Designing a minibinder against CcgAII

This site on the CcgAII protein of Enterobacterales mixes tyrosine rings and small nonpolar loop residues with aspartates and glutamates. A binder has to cover the greasy parts without stripping water from the carboxylates and leaving them unpaired. All structures and binding effects here are computed, and none has been measured.

The target sequence is: MCEYHDYEIINKYRNIFSELSKTEQSRCGCVYEMYQRNLSTAIDGYLSELTQEDKRKVIQLARAEFDYISPEEITEAIRQNQEDGYCSHGLDPNCCPLGCGDI

The starting binder, of 79 residues, is: PPFLSKKMINILLQLFIRLAKRIKDEELLKQTKELYKRFKKNGGKMSKKDEKEFIKILEQLAEHYPMLAKFVIEMMKQQ

In silico complex, binder last:
């Protein structure tokens, strides 16, 4: 029972997250960190519907296959980028495609 | 045909530095910073040895971030 349910849940969300990843990759161009953050945020929307046990399993999938980072990890990444002189998207302000600058 | 444009290599090497910091891999961080310094010093050109090193760094990061590898491969196809 538990193992079969686990495989069904994982396969369902692997398919969902695969479609989300295609969408976010097409939107983000050359900005990996924007892609990673947007995909992780979209994944969070699906996690809110799950029981605590299922959520834990789906998070494990998201981390292993979809580069998932938590909201806390996103906040820390933005803080680190600011400390290092990058824009909030993780780029040199002169190279940011969102208008932070161009060299 | 070029490996990747100078602009893309610059963006990716800066990203690799940040990701190496986040996974706390000090050897990878040092290696990536040294490659970036050479890239900047050489006017944005990479030797064949540098290109192999770039790919090796990506492979090591992809152990933690599998989608990063797919992301970079897609950029290479579009160059």
């Amino acid at each position: 029972m538990c193992e079969y349910h686990d495989y069904e849940i994982i396969n369902k969300y692997r398919n969902i997250f695969s479609e989300l990843s295609k969408t976010e990759q097409s939107r983000c161009g050359c900005v990996y960190e924007m892609y990673q953050r947007n995909l992780s945020t979209a994944i969070d929307g699906y996690l809110s519907e799950l029981t605590q046990e299922d959520k834990r399993k789906v998070i494990q999938l998201a981390r292993a296959e979809f580069d998932y980072i938590s909201p806390e990890e996103i906040t820390e990444a933005i803080r680190q980028n600011q400390e290092d002189g990058y824009c909030s998207h993780g780029l040199d302000p002169n190279c940011c495609p969102l208008g932070c600058g161009d060299i | 045909p070029p490996f990747l444009s100078k602009k893309m290599i610059n963006i990716l090497l800066q990203l690799f530095i940040r990701l190496a910091k986040r996974i706390k891999d000090e050897e990878l961080l040092k290696q990536t910073k040294e490659l970036y310094k050479r890239f900047k010093k050489n006017g944005g050109k990479m030797s064949k040895k540098d290109e192999k090193e770039f790919i090796k760094i990506l492979e090591q990061l992809a152990e933690h971030y599998p989608m990063l590898a797919k992301f970079v491969i897609e950029m290479m196809k579009q160059q």

The binder meets the site mainly with helices 1 and 4. Each mutant is built on, and compared with, the best design so far, called the template. Residues are the binder's unless assigned to the target.

The first mutant combines Asn10Asp in helix 1 with Met46Leu in a loop, neither position being in steady contact with the target. Predicted binding comes out stronger, and this becomes the template. The new residues make no steady contact either. Phe71 gains target Gly29 and Gln14 loses target Tyr86, but these shifts do not clearly explain the gain.

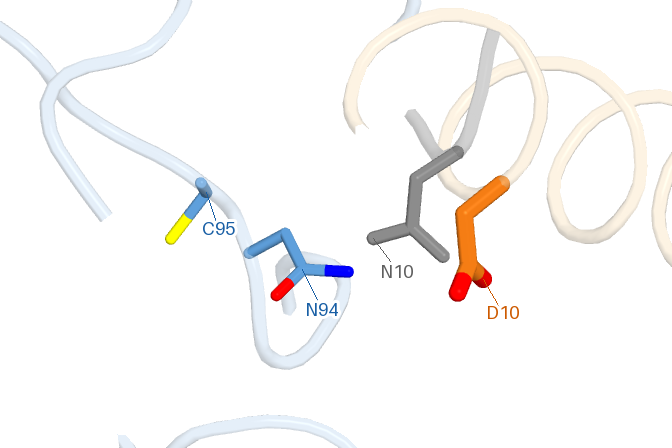
Asn10Asp is shown with the old side chain gray, the new one orange, and target Asn94 and Cys95 blue. Each close-up shows one of several predicted models, with close polar atoms joined by dashes; a bond that most other predictions lack is treated as absent in the text.

Ile11Val and Lys21His both lie in helix 1, where Ile11 has no steady partner and Lys21 forms a salt bridge with target Asp84. With these mutations, the binder is expected to bind worse. Val11 only grazes target Leu91, and the bridge is gone, probably because histidine is shorter and mostly neutral.

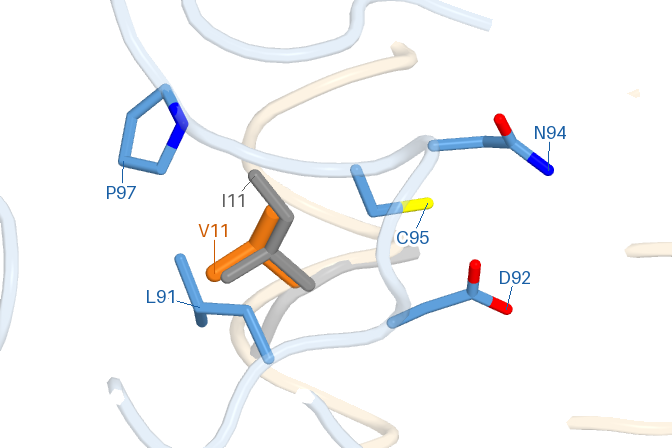
Ile11Val is shown near target Leu91 and Pro97.

Lys7His and Arg22His also alter helix 1. Lys7 is unengaged, while Arg22 pairs with target Glu33, rests on target Ala77 and hydrogen bonds to target Asn81, despite the like charge of target Arg37 nearby. The model estimates sharply diminished binding. Neither histidine holds a contact, so losing the arginine's reach and charge is the likelier cause.

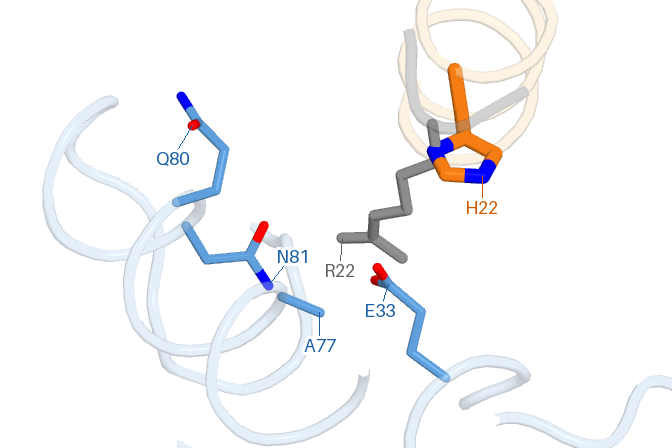
Arg22His is shown with target Glu33, Ala77 and Asn81.

Tyr65Asp changes a loop residue lying against target Asp67, and Phe71Leu changes a helix 4 ring nestled among target Gly29, Cys30, Val31, Tyr32 and Tyr35. Predicted binding goes down steeply. The mutant cannot be placed reliably on the target, so its contacts are unknown, though both charge repulsion and lost aromatic packing are plausible.

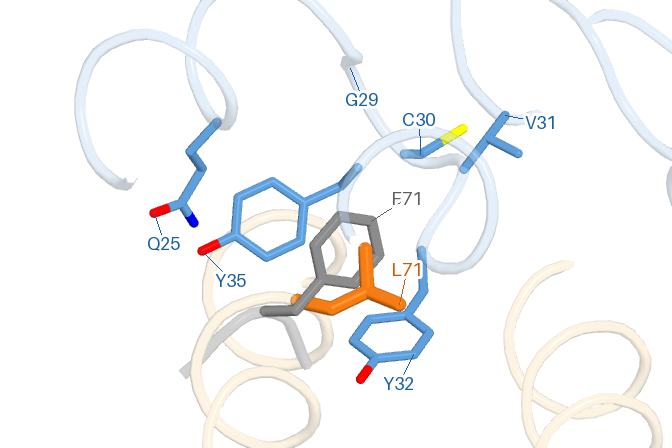
Phe71Leu is laid onto the template's pose beside target Cys30, Tyr32 and Tyr35.

Leu19Ala and Met67Ala come next. Leu19 in helix 1 touches target Tyr32, and Met67 in helix 4 lies against target Tyr35, Phe66 and Asp67. This mutant should bind far less avidly than the template. Ala19 loses its contact, and Ala67 loses target Tyr35 but keeps the backbone hydrogen bond to target Asp67. Arg22 also releases target Glu33 and Asn81, suggesting that helix 1 sits differently.

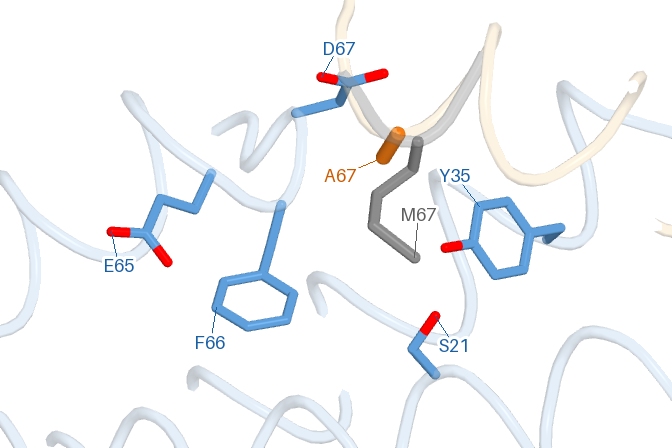
Met67Ala is shown with target Tyr35, Phe66 and Asp67.

Lys7Gly replaces the unengaged lysine, and Glu74Tyr replaces a helix 4 residue touching target Gln25. In predicted binding, the pair is a step backward. Tyr74 keeps that contact and Gly7 makes none, so the contacts offer no explanation, although glycine may loosen the helix.

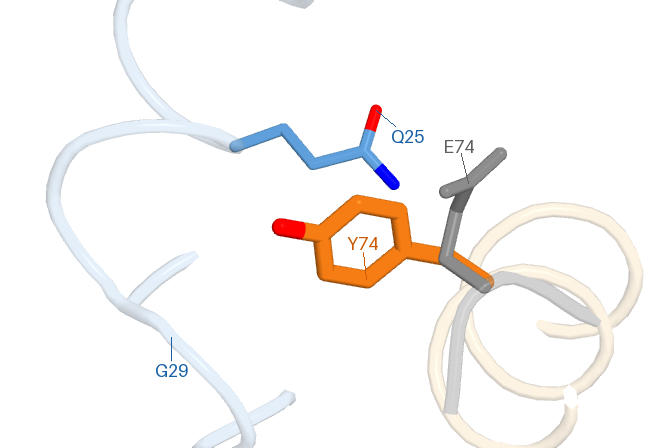
Glu74Tyr is shown with target Gln25 and Gly29.

Ile11Gln and Arg22Tyr alter the free isoleucine and the arginine that holds target Glu33 and Asn81. Computed binding comes out weaker. Gln11 reaches target Cys95 and Tyr22 lies against target Glu73 and Ala77, but this packing apparently cannot replace the salt bridge and hydrogen bond.

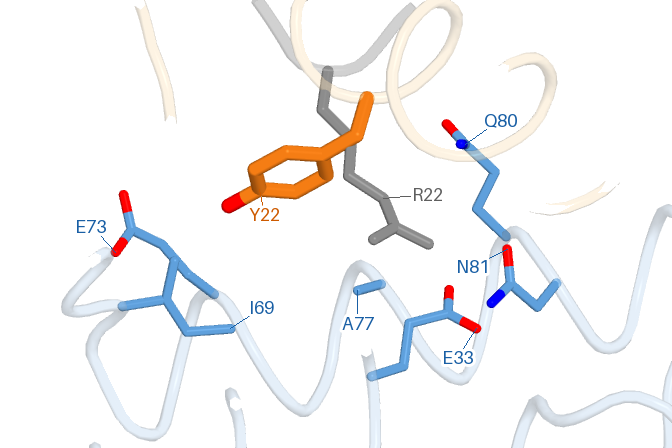
Arg22Tyr is shown with target Glu33, Glu73, Ala77 and Asn81.

Lys7Tyr puts a ring at a position without contacts, while Tyr65Phe removes a hydroxyl beside target Asp67. The binder is predicted to bind worse. Tyr7 finds target Pro97 and Phe65 keeps its contact, but Arg22 lets go of target Glu33 and Asn81, which may account for the loss.

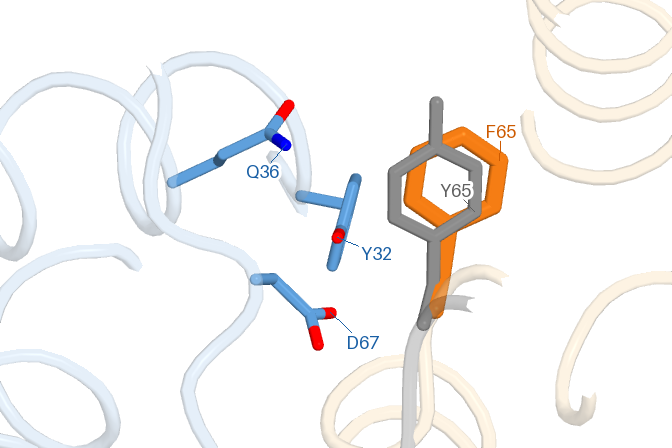
Tyr65Phe is shown with target Tyr32, Gln36 and Asp67.

Tyr65His and Phe71Asn replace the rings that meet target Asp67 and the patch around target Tyr32, respectively. The model estimates greatly reduced binding. His65 merely brushes the surface, and Asn71 trades broad packing for a hydrogen bond to target Gln25. A small amide probably covers this patch poorly, though either mutation could contribute.

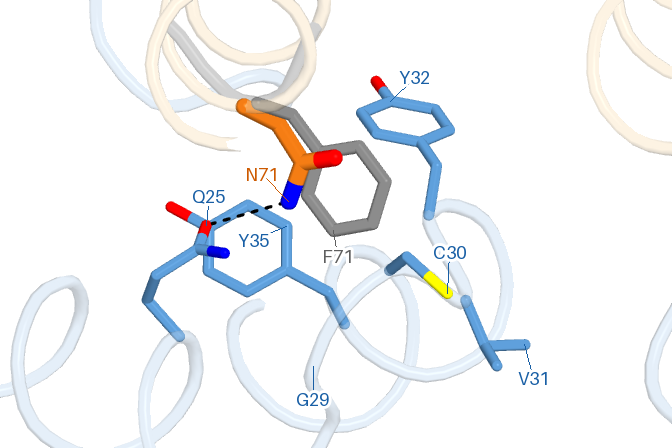
Phe71Asn is shown with target Gln25, Cys30, Tyr32 and Tyr35.

Asp10Ser changes a residue with no steady partner, and Met67Ser shortens the side chain on target Tyr35, Phe66 and Asp67. Modeled binding drops a long way. Ser67 still meets these residues, now hydrogen bonding to the tyrosine, while Phe71 loses target Gly29. The contacts hardly explain so large an effect, and Asp10Ser may share in it.

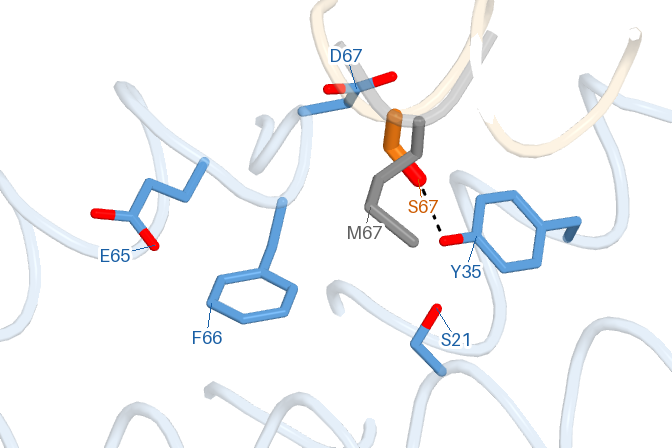
Met67Ser is shown with target Tyr35, Phe66 and Asp67.

Ile11Val returns, now with Leu15Thr in helix 1. Ile11 has no steady contact, and Leu15 lies against target Tyr32 and Glu33. This mutant should bind more avidly, and it becomes the template. Val11 settles against target Cys30, Leu91 and Pro97, while Thr15 keeps only the tyrosine. Gln14 gains target Leu91 and a hydrogen bond to the backbone of target Asp92, although Arg22 loses target Asn81. Since valine made only a glancing contact earlier, the smaller residue at 15 may let the helix sit closer.

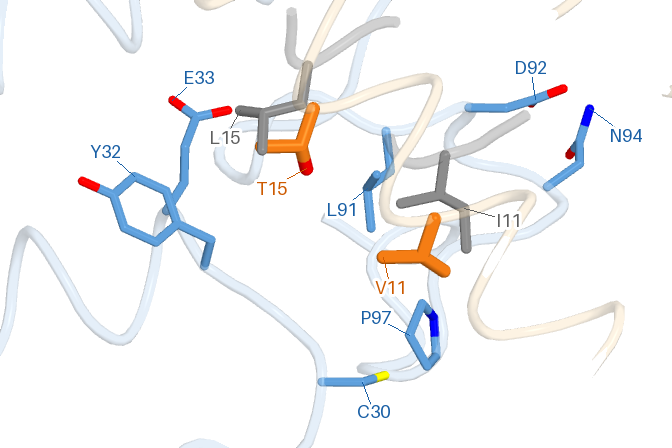
Ile11Val and Leu15Thr are shown with target Cys30, Tyr32, Leu91 and Pro97.

Met8Gln in helix 1 and Met75Ile in helix 4 replace methionines that both touch target Cys30. For predicted binding, this is neither a gain nor a loss, and the template stays. Both replacements keep the contact, which seems undemanding about side chain type.

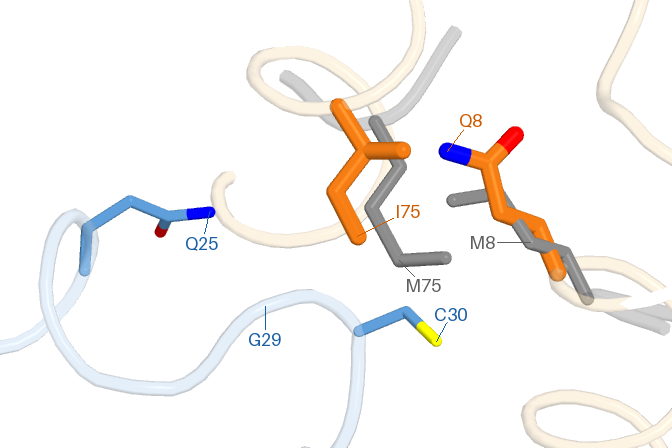
Met75Ile and Met8Gln are shown with target Gln25, Gly29 and Cys30.

Val11Met enlarges the residue on target Cys30, Leu91 and Pro97, and Arg18Thr shortens a helix 1 residue on target Tyr86 and Gly90. Computed binding comes out about equal, so neither is kept. Met11 retains the valine's partners, while Thr18 only skims the target. Arg22 regains target Asn81, perhaps compensating.

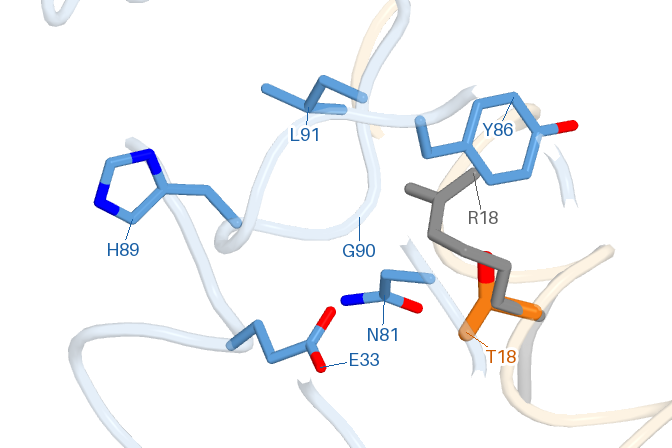
Arg18Thr is shown with target Glu33, Asn81, Tyr86 and Gly90.

Met8Gln is now paired with Met67Ala, changing the methionines on target Cys30 and on target Tyr35, Glu65, Phe66 and Asp67. The binder is expected to bind about equally well, and the template is unchanged. Gln8 keeps its contact, Ala67 holds target Phe66 and Asp67 with the backbone bond intact, and Lys7 and Phe71 gain contacts. Met67 thus looks dispensable here, so the earlier loss with alanine may reflect Leu19Ala or the older template.

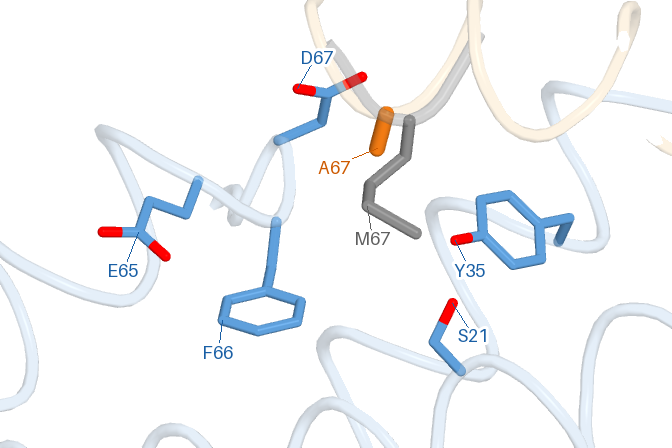
Met67Ala is shown with target Tyr35, Glu65, Phe66 and Asp67.

Leu19Gln and Met75Ile change residues resting on target Tyr32 and Cys30, respectively. The model estimates a boost in binding, and both enter the template. Both contacts persist, and Gln19 adds a hydrogen bond to target Glu33. Arg22 now hydrogen bonds to target Asn81 and the backbone of target Ala77, and the Phe71 backbone to target Gln25. Glutamine plausibly suits this border between ring and carboxylate, though its effect is not isolated.

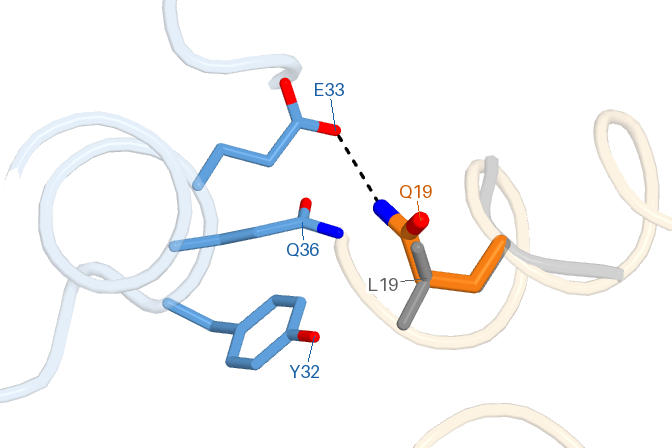
Leu19Gln is shown with target Tyr32, Glu33 and Gln36.

Leu12Ile and Arg18Leu follow in helix 1. Leu12 grazes target Cys30, while Arg18 now forms a salt bridge with target Asp84, hydrogen bonds to target Asn81 and lies on target Tyr86 and Gly90. Predicted binding falls sharply, and no trustworthy binding orientation emerges. Leucine's inability to make those polar bonds is a possible cause.

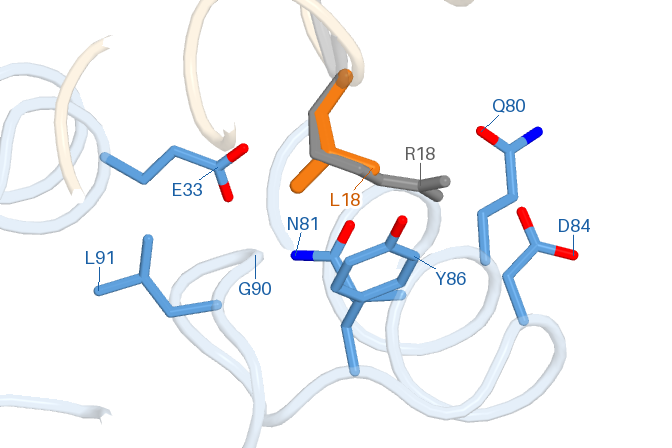
Arg18Leu is laid onto the template's pose beside target Asn81, Asp84 and Tyr86.

Val11Ala and Arg18Ala trim the valine on target Cys30, Leu91 and Pro97 and that same arginine. This mutant should bind much less avidly. Ala11 keeps only the proline, Ala18 has no steady contact, and Arg22 loses its hydrogen bonds. Trimming both probably loosens the seating of helix 1.

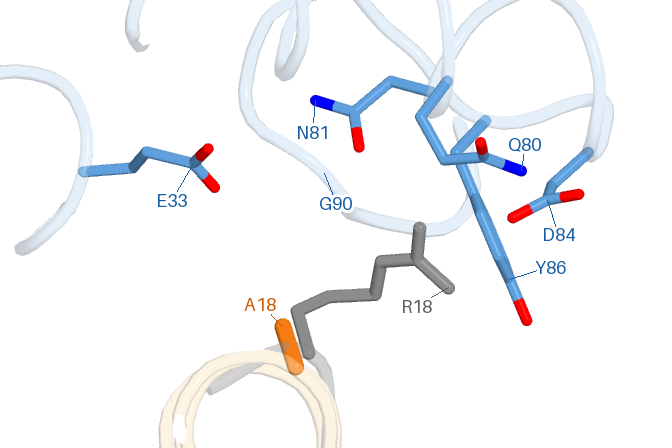
Arg18Ala is shown with target Asn81, Asp84, Tyr86 and Gly90.

Arg18Lys exchanges the cation paired with target Asp84, and Tyr65Gly removes the ring on target Asp67. In predicted binding, this is a large step backward. Lys18 bridges to target Glu33 instead and bonds to target Asn81 and Gly90, while Gly65 makes no steady contact. Gln19 loses its partners and Lys21 its salt bridge. A rearranged polar network and a more flexible loop could each be responsible.

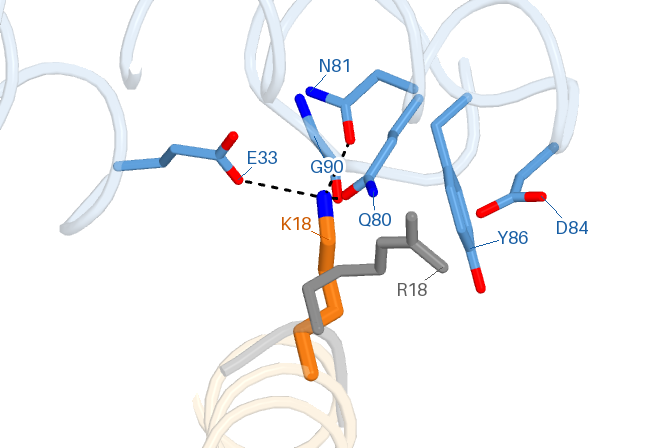
Arg18Lys is shown with target Glu33, Asn81, Asp84 and Gly90.

The best design carries Asn10Asp, Ile11Val, Leu15Thr, Leu19Gln, Met46Leu and Met75Ile. It is predicted to bind far better than the start, with a confidently modeled interface.

Its sequence is: PPFLSKKMIDVLLQTFIRQAKRIKDEELLKQTKELYKRFKKNGGKLSKKDEKEFIKILEQLAEHYPMLAKFVIEIMKQQ

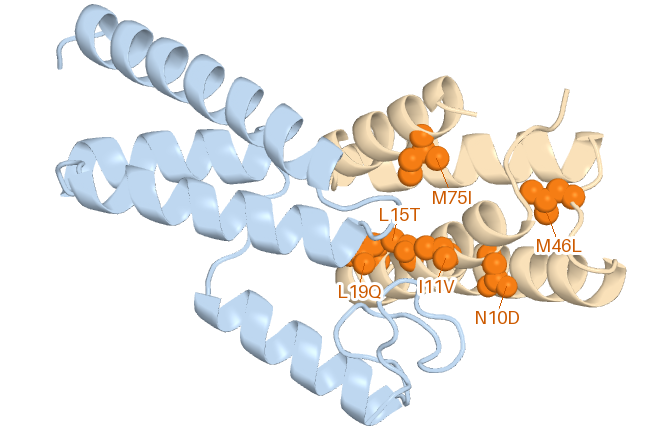
The final complex has the target in pale blue and the binder in pale orange, with side chains that differ from the start as orange spheres.

On the helix 4 side, the predictions favor an aromatic ring at 71 over target Cys30, Val31, Tyr32 and Tyr35, and a tyrosine at 65 beside target Asp67, which also hydrogen bonds to the backbone at 67 and 68. Methionine is the safer choice at 67, although alanine is tolerated in one setting, and either methionine or isoleucine serves at 75.

Along helix 1, they favor a nonpolar residue at 11 against target Leu91 and Pro97, together with a small threonine at 15 and a glutamine at 19 spanning target Tyr32 and Glu33. Long cations, Arg18, Lys21 and Arg22, answer target Glu33 and Asp84, though threonine passes at 18 alongside Met11 in an earlier template. Because the mutations come in pairs, these assignments are inferences, but the predictions argue against giving up the rings at 65 and 71, replacing Arg22, or disturbing Arg18 once its polar network has formed.